The site on this anti-sigma factor antagonist from Actinomycetota poses a problem of mixed chemistry. Its largely helical surface sets leucines and phenylalanines beside long, positively charged arginines, with serines and an aspartate in nearby loops. A binder has to cover the greasy parts without leaving the polar groups cut off from both water and partners.

The binder is a nanobody, numbered sequentially along its chain, as is the target. All structures and binding outcomes here come from computation, and none has been measured.

Target sequence: MEVAKYMQGAVTVIALDGELDSSTAPRVHEQLGDLVPPRGLVLIDLGRTSYMSSAGLRVLLLVYRQAQANGARLALACAPPDVREVMAATGFLGFFTVTDTLAEGLAALEP

Starting nanobody, the first running best: EVQLVESGGGLVQPGGSLTLSCAASGFTISEYMSAWYRQAPGKKRELVAGIIDRDNPLYMDSVKGRFTISRDNAKNSVYLQMNSLRAEDTAVYYCAAINLGVDPLLIYWGQGTLVTVSS

Computed backbone of the complex, before any changes:
């Protein structure tokens, strides 16, 4: 699992490449926690996330909790269909802005 | 037998307060994400508040600062303190337990308790 950060305008883009499971989740959580700027705009790009377990979903919820506490806005782009289905069924979609593409995610975070 | 039983619903005036309680049996509630959902007439059920792990509550934006979720592990129970109630908070409230460690689609649901906020 590789974590990459870059800026697209005012948006901090964090790309997750590989598998997010119980073995990788603790390290990814630590890295994401360091990268979420206070009152910032953050996009997590899941386009190269090949697998996400329930441990990975927990990480996303905890990062959202941190963003909410810090006044940051968080979006998820390119969520795998099974992840999106779980988020819909649990109501977690009410907490995340979720888009099909990176471009849509960037547009959703625009003021 | 796994059960979640809600109580504490009722009729309250705008600006009032209620405490909802949810007693769990047949499982240990602290091993799950504890959550409160609500469903207003004609609307989809929505997640209102949750405790992701031991000490990380989260809230939907419209209730943040007014509602407080808490858990008492000794009583195997979860609570929702609702303050500054508004007409739009009128709904059936459901207690839920989500096993994020195993299968988040395997959600235990209570039968619901009605909260009515009349103006």
């Amino acid at each position: 699992m590789e974590v990459a950060k870059y800026m697209q305008g005012a948006v901090t883009v964090i790309a997750l490449d590989g598998e997010l499971d119980s073995s990788t989740a603790p390290r990814v959580h630590e890295q994401l926690g360091d990268l979420v700027p206070p009152r910032g705009l953050v996009l997590i790009d899941l386009g190269r996330t090949s697998y996400m377990s329930s441990a990975g979903l927990r990480v996303l919820l905890l990062v959202y909790r941190q963003a909410q506490a810090n006044g940051a806005r968080l979006a998820l782009a390119c969520a795998p269909p099974d992840v999106r289905e779980v988020m819909a069924a649990t109501g977690f979609l009410g907490f995340f802005t979720v888009t099909d593409t990176l471009a849509e995610g960037l547009a959703a975070l625009e003021p | 037998e796994v059960q979640l039983v809600e109580s504490g619903g009722g009729l309250v005036q705008p600006g009032g307060s209620l405490t909802l309680s949810c007693a769990a049996s047949g499982f240990t509630i602290s091993e799950y994400m504890s959550a409160w959902y609500r469903q207003a007439p004609g609307k989809k059920r929505e997640l209102v508040a949750g405790i992701i792990d031991r000490d990380n509550p989260l809230y939907m934006d419209s209730v943040k600062g007014r509602f407080t979720i808490s858990r008492d592990n000794a009583k195997n129970s979860v609570y929702l303190q609702m303050n500054s109630l508004r007409a739009e908070d009128t709904a059936v409230y459901y207690c839920a337990a989500i096993n994020l460690g195993v299968d988040p689609l395997l959600i235990y649901w209570g039968q619901g308790t009605l909260v009515t906020v009349s103006s």

## Variant 1: position 102

The mutation is threonine in place of Val102, a CDR3 residue that only grazes target Ser54. The predicted binding call is no change, and the running best stays. Threonine grazes the same serine. The two side chains are similar in shape, and with so little contact the added hydroxyl probably has little to act on.

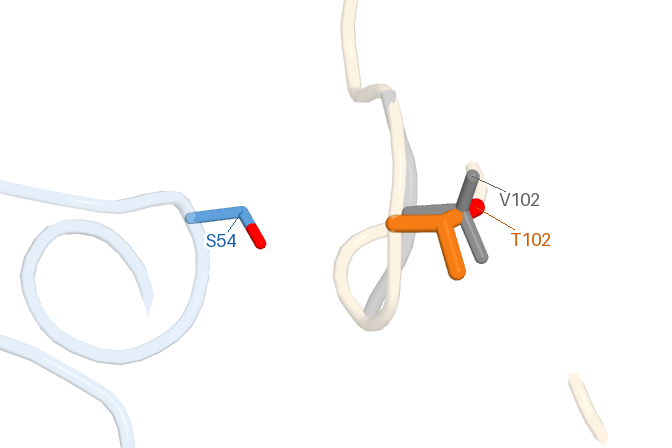
Threonine in place of Val102 near target Ser54, with the old side chain gray, the new one orange and target residues blue. The close-ups each come from a single predicted structure, whose polar contacts are dashed; the discussion ignores those that don't recur across predictions.

## Variant 2: position 59

Phenylalanine goes in place of Tyr59, a CDR2 residue whose backbone hydrogen-bonds to target Gln68. In this variant the modelled interaction is preserved, and tyrosine is kept. The hydrogen bond survives, which makes sense for a main-chain contact that does not use the tyrosine hydroxyl.

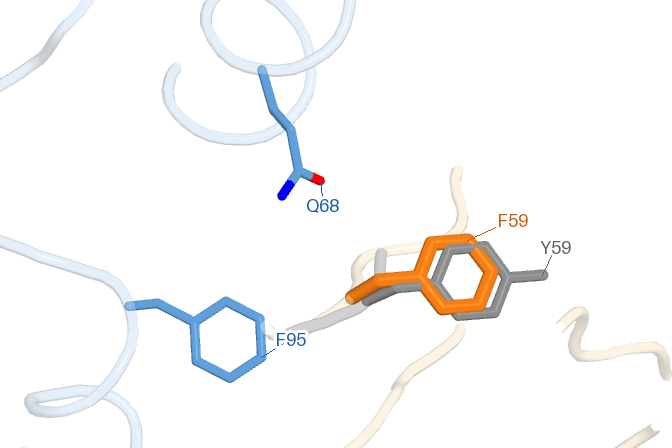
Phenylalanine in place of Tyr59, with target Gln68 and Phe95.

## Variant 3: positions 52 and 53

CDR2 takes aspartate in place of Ile52 and methionine in place of Asp53. The isoleucine rests against target Leu61 and Leu62, while the original aspartate skims target Arg58 and Leu62. Once both mutations are made, the predicted interaction is severely undermined.

The complex cannot be placed reliably, so there are no new contacts to read. A charge facing leucines is a plausible cost, but the effects of the two mutations cannot be separated.

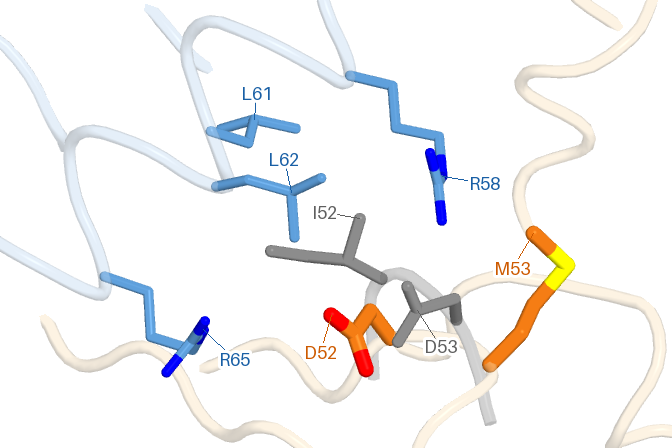
Aspartate in place of Ile52 and methionine in place of Asp53, with target Arg58, Leu61, Leu62 and Arg65.

## Variant 4: positions 33 and 105

This variant has tryptophan in place of Met33 in CDR1 and phenylalanine in place of Leu105 in CDR3. The old residues touch target Phe92 and Val86, respectively. In this model, the pair appears to leave the nanobody worse at binding.

Both original contacts persist, with tryptophan also reaching target Arg58 and Leu61, and phenylalanine target Thr90. Contacts shift elsewhere, including loss of the bond from binder Tyr59 to target Gln68. The added bulk may reseat the nanobody, though neither ring can be blamed alone.

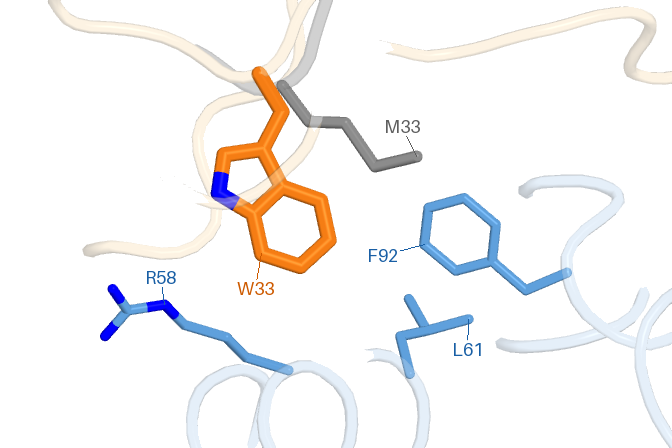
Tryptophan in place of Met33, with target Arg58, Leu61 and Phe92.

## Variant 5: position 52

Tyrosine goes in place of Ile52, which lies against target Leu61 and Leu62. The computed effect on binding: probable impairment.

Tyrosine touches and hydrogen-bonds to target Arg58 and still meets Leu62, but leaves Leu61. Binder Tyr59 also loses its bond to target Gln68. The new contacts apparently do not make up for the fit of a compact aliphatic group against the leucines.

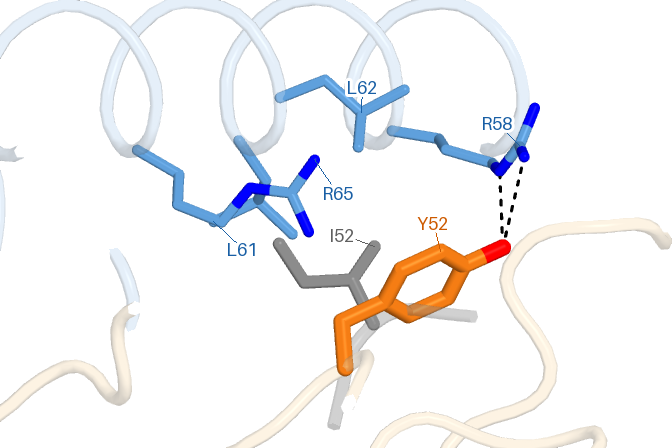
Tyrosine in place of Ile52, with target Arg58, Leu61, Leu62 and Arg65.

## Variant 6: positions 59 and 98

Phenylalanine in place of Tyr59 now comes with glycine in place of Ile98. The tyrosine backbone bonds to target Gln68, and the CDR3 isoleucine leans on target Phe92. Predicted affinity after these mutations stands below that of the running best.

Phenylalanine keeps the backbone bond, whereas glycine has no lasting target contact. Since the phenylalanine alone is neutral in variant 2, glycine is the likely cause, through lost cover of Phe92 or a looser loop.

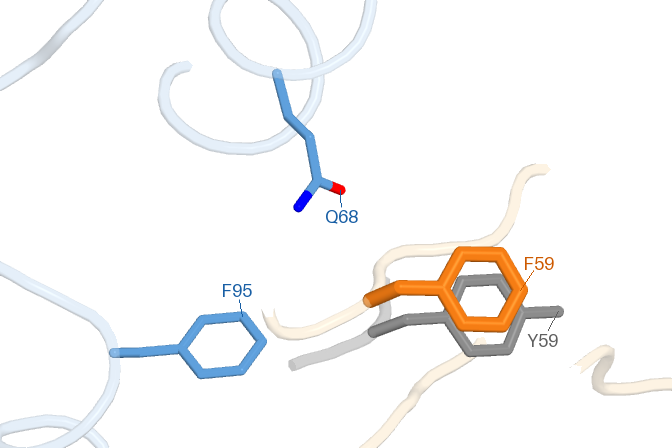
Phenylalanine in place of Tyr59, shown beside target Gln68 and Phe95.

## Variant 7: position 56

The mutation is aspartate in place of Asn56, a CDR2 residue touching target Leu62. The predicted binding call is no change, so asparagine stays. Aspartate turns instead to target Arg65 and forms a salt bridge. That attraction may be offset by the cost of stripping water from the charges and by the lost leucine contact.

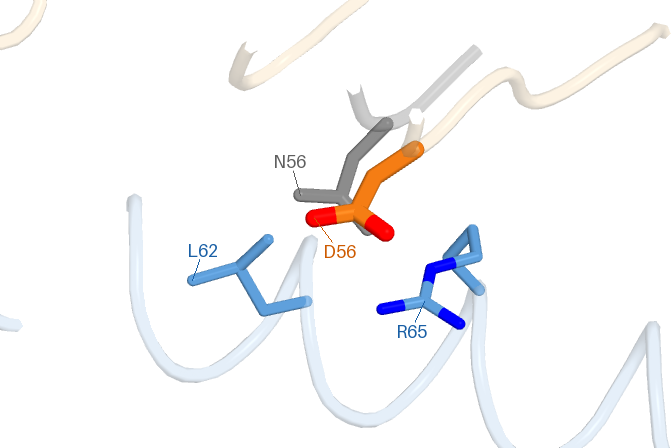
Aspartate in place of Asn56, with target Leu62 and Arg65.

## Variant 8: position 104

Serine goes in place of Pro104, a CDR3 residue that sits against target Leu57 and Val86. In this variant the modelled interaction is strengthened, and it becomes the running best.

Serine gives up those nonpolar contacts and hydrogen-bonds through its backbone to target Ser54. Binder Asn99 gains a backbone bond to the same residue as binder Leu100 loses its own, and binder Met33 reaches target Leu61. Proline restricts the main chain and lacks an amide hydrogen, so removing it probably lets CDR3 settle more favorably around Ser54.

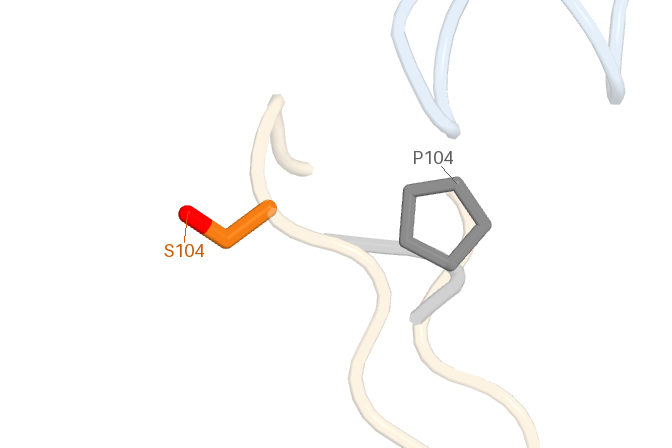
Serine in place of Pro104, with the old binder laid onto the new pose.

## Variant 9: positions 103 and 105

CDR3 takes glutamate in place of Asp103 and tyrosine in place of Leu105. In the running best, the aspartate hydrogen-bonds to target Ser22, Ser53 and Ser54, despite the like charge of target Asp21 nearby. The leucine touches target Thr90. Once the pair is introduced, the predicted interaction is undermined.

Glutamate merely brushes target Tyr51, and the new tyrosine lies on target Val86 and Ala89. Backbone bonds from CDR3 to target Ser54 and Ala55 disappear. Losing this polar network is a likely reason, but either larger residue could displace the loop.

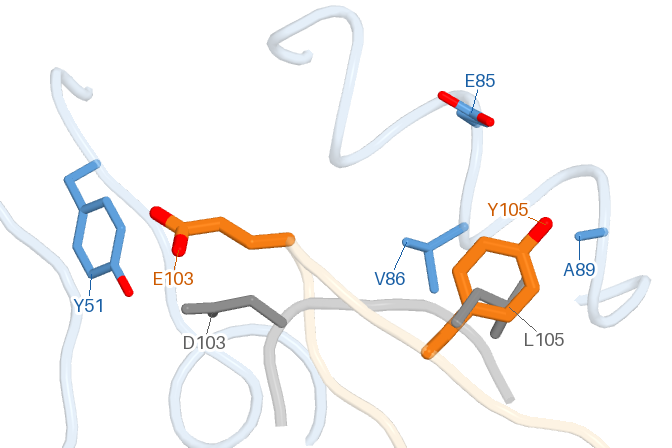
Glutamate in place of Asp103 and tyrosine in place of Leu105, with the old binder laid onto the new pose beside target Tyr51, Glu85, Val86 and Ala89.

## Variant 10: position 105

Glycine goes in place of Leu105, whose side chain meets target Thr90. In this model, the mutation appears to leave the nanobody worse at binding.

The glycine backbone bonds to target Ser54, but binder Asn99 and Ser104 lose their bonds to it, and binder Tyr37 no longer lies snugly against Thr90. The leucine may both cover that threonine and steady the loop.

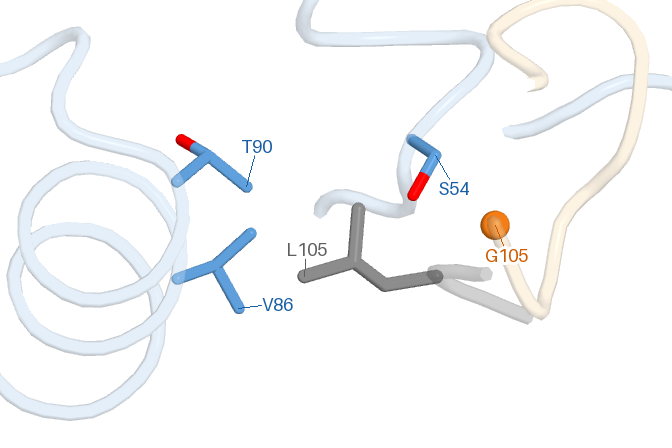
Glycine in place of Leu105, with target Ser54, Val86 and Thr90.

## Variant 11: positions 55 and 101

This variant has asparagine in place of Asp55 in CDR2 and methionine in place of Gly101 in CDR3. Neither old residue touches the target consistently. The computed effect on binding: probable improvement. Both mutations join the running best.

Methionine lies along target Arg58, while asparagine still makes no lasting contact. Binder Met60 gains target Gly94, although some CDR3 backbone bonds to target Ser54 lapse. An arginine's hydrocarbon stem suits a flexible nonpolar partner, which could explain the gain, but neither mutation is tested alone.

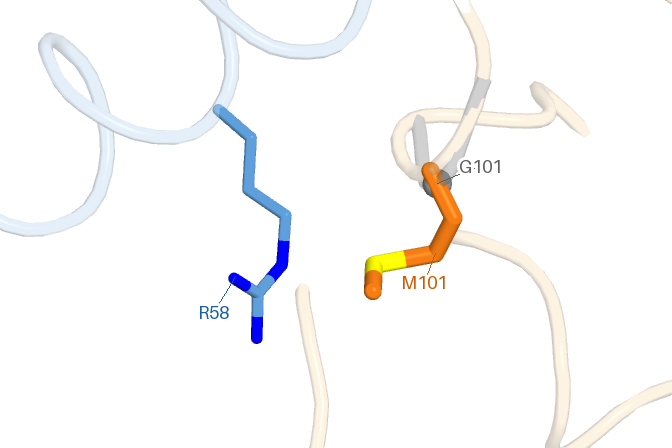
Methionine in place of Gly101, with target Arg58.

## Variant 12: position 58

Methionine goes in place of the binder's Leu58, a CDR2 residue nestled among target Leu61, Tyr64, Arg65 and Phe95. Expected affinity stands level with that of the running best, which keeps leucine. Methionine holds all of these contacts except Arg65, suggesting that another nonpolar chain of similar size serves about equally well.

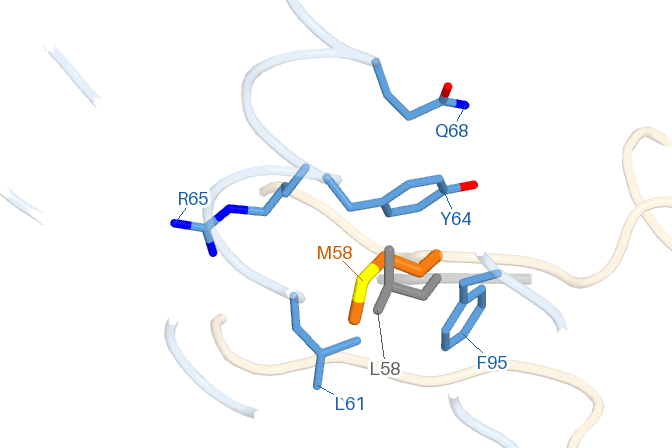
Methionine in place of binder Leu58, with target Leu61, Tyr64, Arg65, Gln68 and Phe95.

## Variant 13: position 104

The mutation is threonine in place of Ser104, whose backbone bonds to target Ser54. The predicted binding call is no change, and serine stays. Threonine keeps the bond, and binder Leu105 adds a backbone bond to the same target residue. This fits the idea that position 104 works mainly through its main chain.

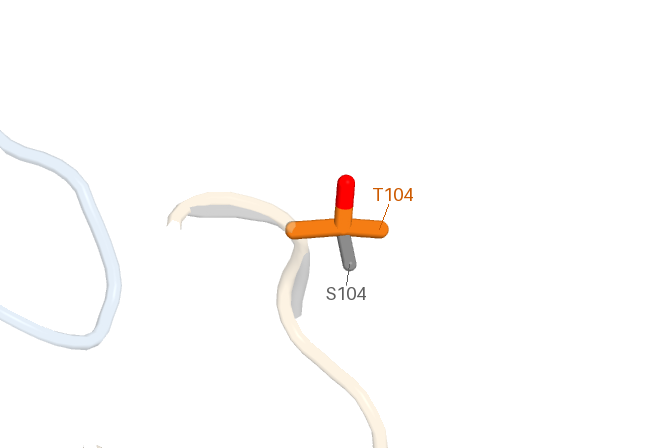
Threonine in place of Ser104.

## Variant 14: position 100

Aspartate goes in place of Leu100, a CDR3 residue in contact with target Ser54, Arg58 and Phe92. In this variant the modelled interaction is greatly weakened.

Aspartate stays against Ser54 and forms a salt bridge with Arg58, but both it and binder Met33 are now out of contact with Phe92. Binder Met101 leaves Arg58, and binder Val102 loses its backbone bond to target Ala55. Partly burying a carboxylate and disturbing its neighbors probably costs far more than the salt bridge returns.

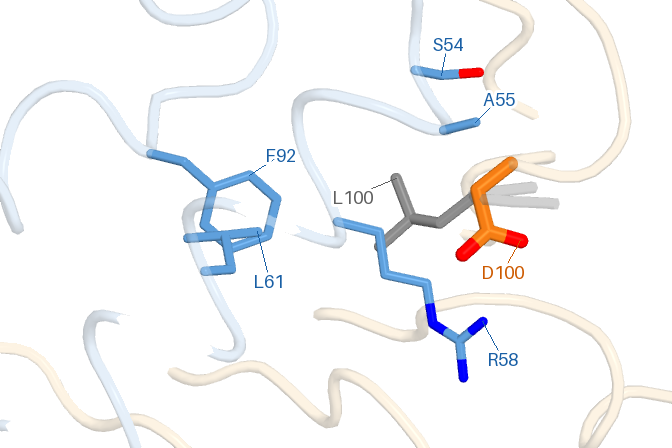
Aspartate in place of Leu100, with target Ser54, Ala55, Arg58, Leu61 and Phe92.

## Variant 15: position 52

Arginine goes in place of Ile52, the partner of target Leu61 and Leu62. Once this mutation is made, the predicted interaction is badly undermined. The new side chain abandons the leucines and brings its positive charge close to target Arg58. Lost nonpolar contact and repulsion likely act together.

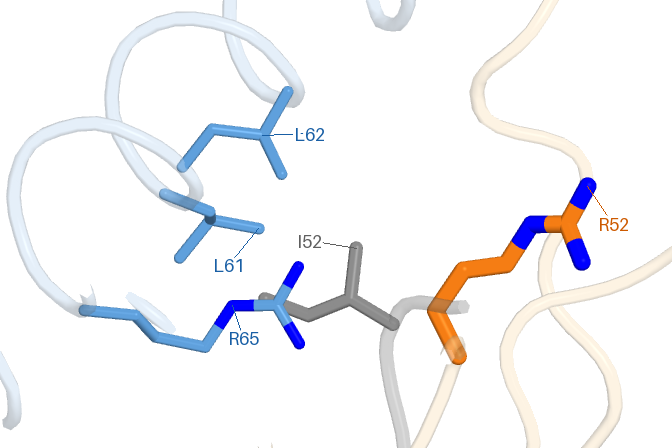
Arginine in place of Ile52, with target Leu61, Leu62 and Arg65.

## Variant 16: position 33

The mutation is leucine in place of Met33, which now touches target Leu61 and Phe92. In this model, it appears to leave the nanobody no better or worse at binding, so methionine stays.

Leucine retains only Phe92, a ring that binder Leu58 now reaches and binder Leu100 leaves. Neighboring nonpolar residues seem able to share the work of covering it.

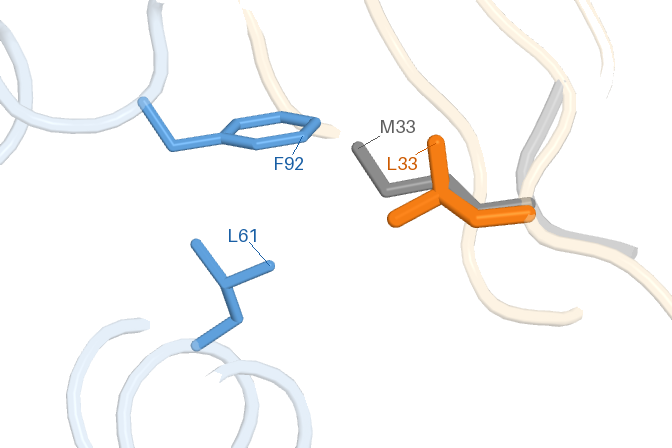
Leucine in place of Met33, with target Leu61 and Phe92.

## Variant 17: positions 100 and 103

CDR3 takes tyrosine in place of Leu100 and threonine in place of Asp103. The leucine touches target Ser54, Arg58 and Phe92, and the aspartate hydrogen-bonds to target Ser22 and Ser53. The computed effect on binding: probable impairment, and a large one.

Tyrosine meets target Ser54, Ala55 and Arg58, while threonine trades the serine bonds for a backbone bond to target Tyr51. Binder Met33 loses target Leu61 and Phe92. Both the polar and the nonpolar losses may matter, and each mutation's share is unknown.

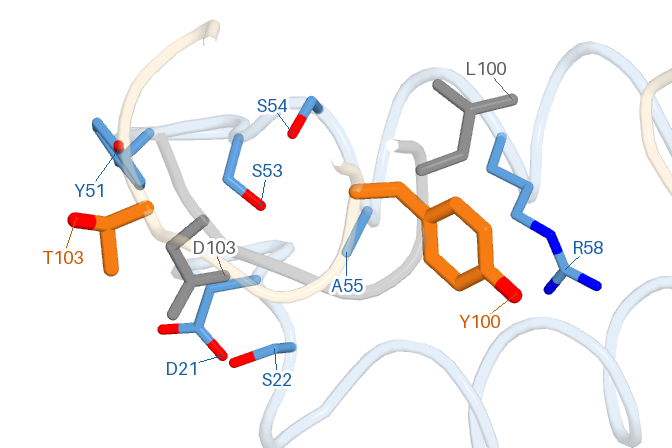
Tyrosine in place of Leu100 and threonine in place of Asp103, with target residues including Ser22, Tyr51, Ser53, Ser54 and Arg58.

## Variant 18: position 101

Tryptophan goes in place of Met101, which lies along target Arg58. Predicted affinity stands level with that of the running best, and methionine is kept. The ring rests on the same arginine, which also gains contact with binder Ile52 and a bond from the backbone of binder Leu100. Either side chain seems to cover it adequately.

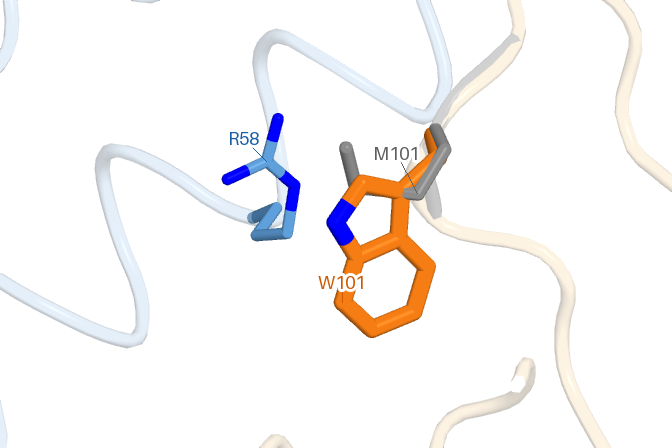
Tryptophan in place of Met101, with target Arg58.

## Variant 19: position 52

The mutation is leucine in place of Ile52, which rests against target Leu61 and Leu62. The predicted binding call is a gain, and this variant becomes the running best.

Leucine touches the same residues, and the backbone of binder Asn55 gains a hydrogen bond to target Arg65. Moving the side-chain branch away from the main chain may let CDR2 seat better, though the contacts at position 52 do not themselves explain the gain.

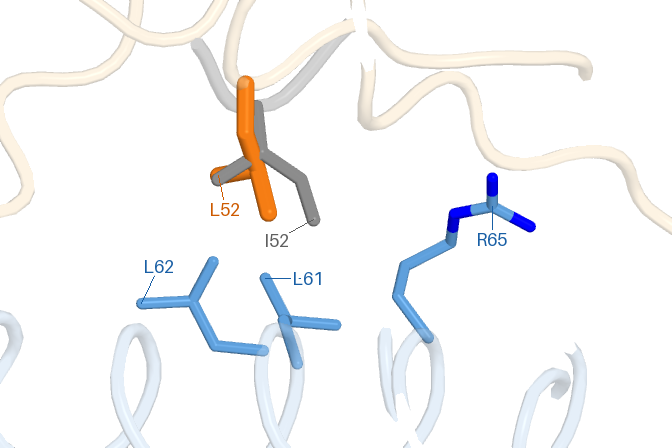
Leucine in place of Ile52, with target Leu61, Leu62 and Arg65.

## The resulting design

The overall best carries leucine in place of Ile52, asparagine in place of Asp55, methionine in place of Gly101 and serine in place of Pro104. It is predicted to bind far better than the start, and its interface is modelled with confidence.

Final sequence: EVQLVESGGGLVQPGGSLTLSCAASGFTISEYMSAWYRQAPGKKRELVAGILDRNNPLYMDSVKGRFTISRDNAKNSVYLQMNSLRAEDTAVYYCAAINLMVDSLLIYWGQGTLVTVSS

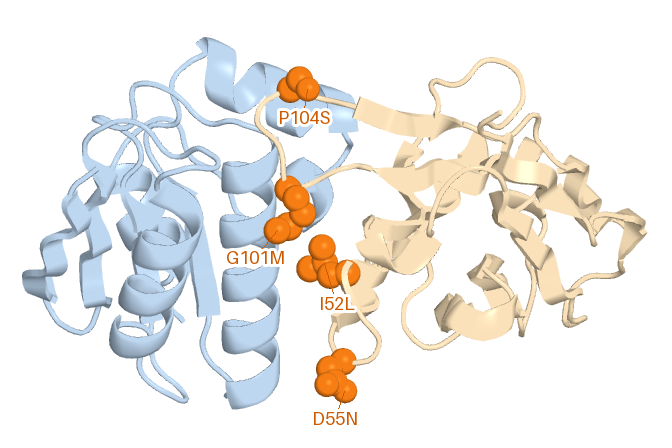
The whole final complex, with the target pale blue, the binder pale orange and the side chains that differ from the start as orange spheres.

## What the predictions favor

The predictions favor medium-sized nonpolar side chains over the target's leucines and phenylalanines. Binder position 52, facing target Leu61 and Leu62, does best with leucine and next best with isoleucine. Binder Met33, Leu47 and Ile98 cover target Phe92, while binder Leu47, Leu58 and Met60 cover target Phe95. Either leucine or methionine serves at binder positions 33 and 58.

Beside target Arg58, they favor leucine at binder position 100 and methionine or tryptophan at 101. The favored polar contacts run from binder Asp103 to target Ser22 and Ser53, and from the binder's main chain to target Ser54, Ala55 and Arg65, with serine or threonine suiting binder position 104. Binder Leu105 and Tyr37 complete the interface at target Thr90.

In the binder, the predictions argue against tyrosine or arginine at 52, aspartate at 100, proline at 104, and glycine at 105 and probably 98. Replacing Asp103 or placing aromatic rings at 33, 100 or 105 also looks unfavorable, though only paired mutations test this. Neither acidic substitution that forms a salt bridge with a target arginine improves predicted binding, so close nonpolar fit and a well-seated CDR3 backbone appear to matter more here than matching charges.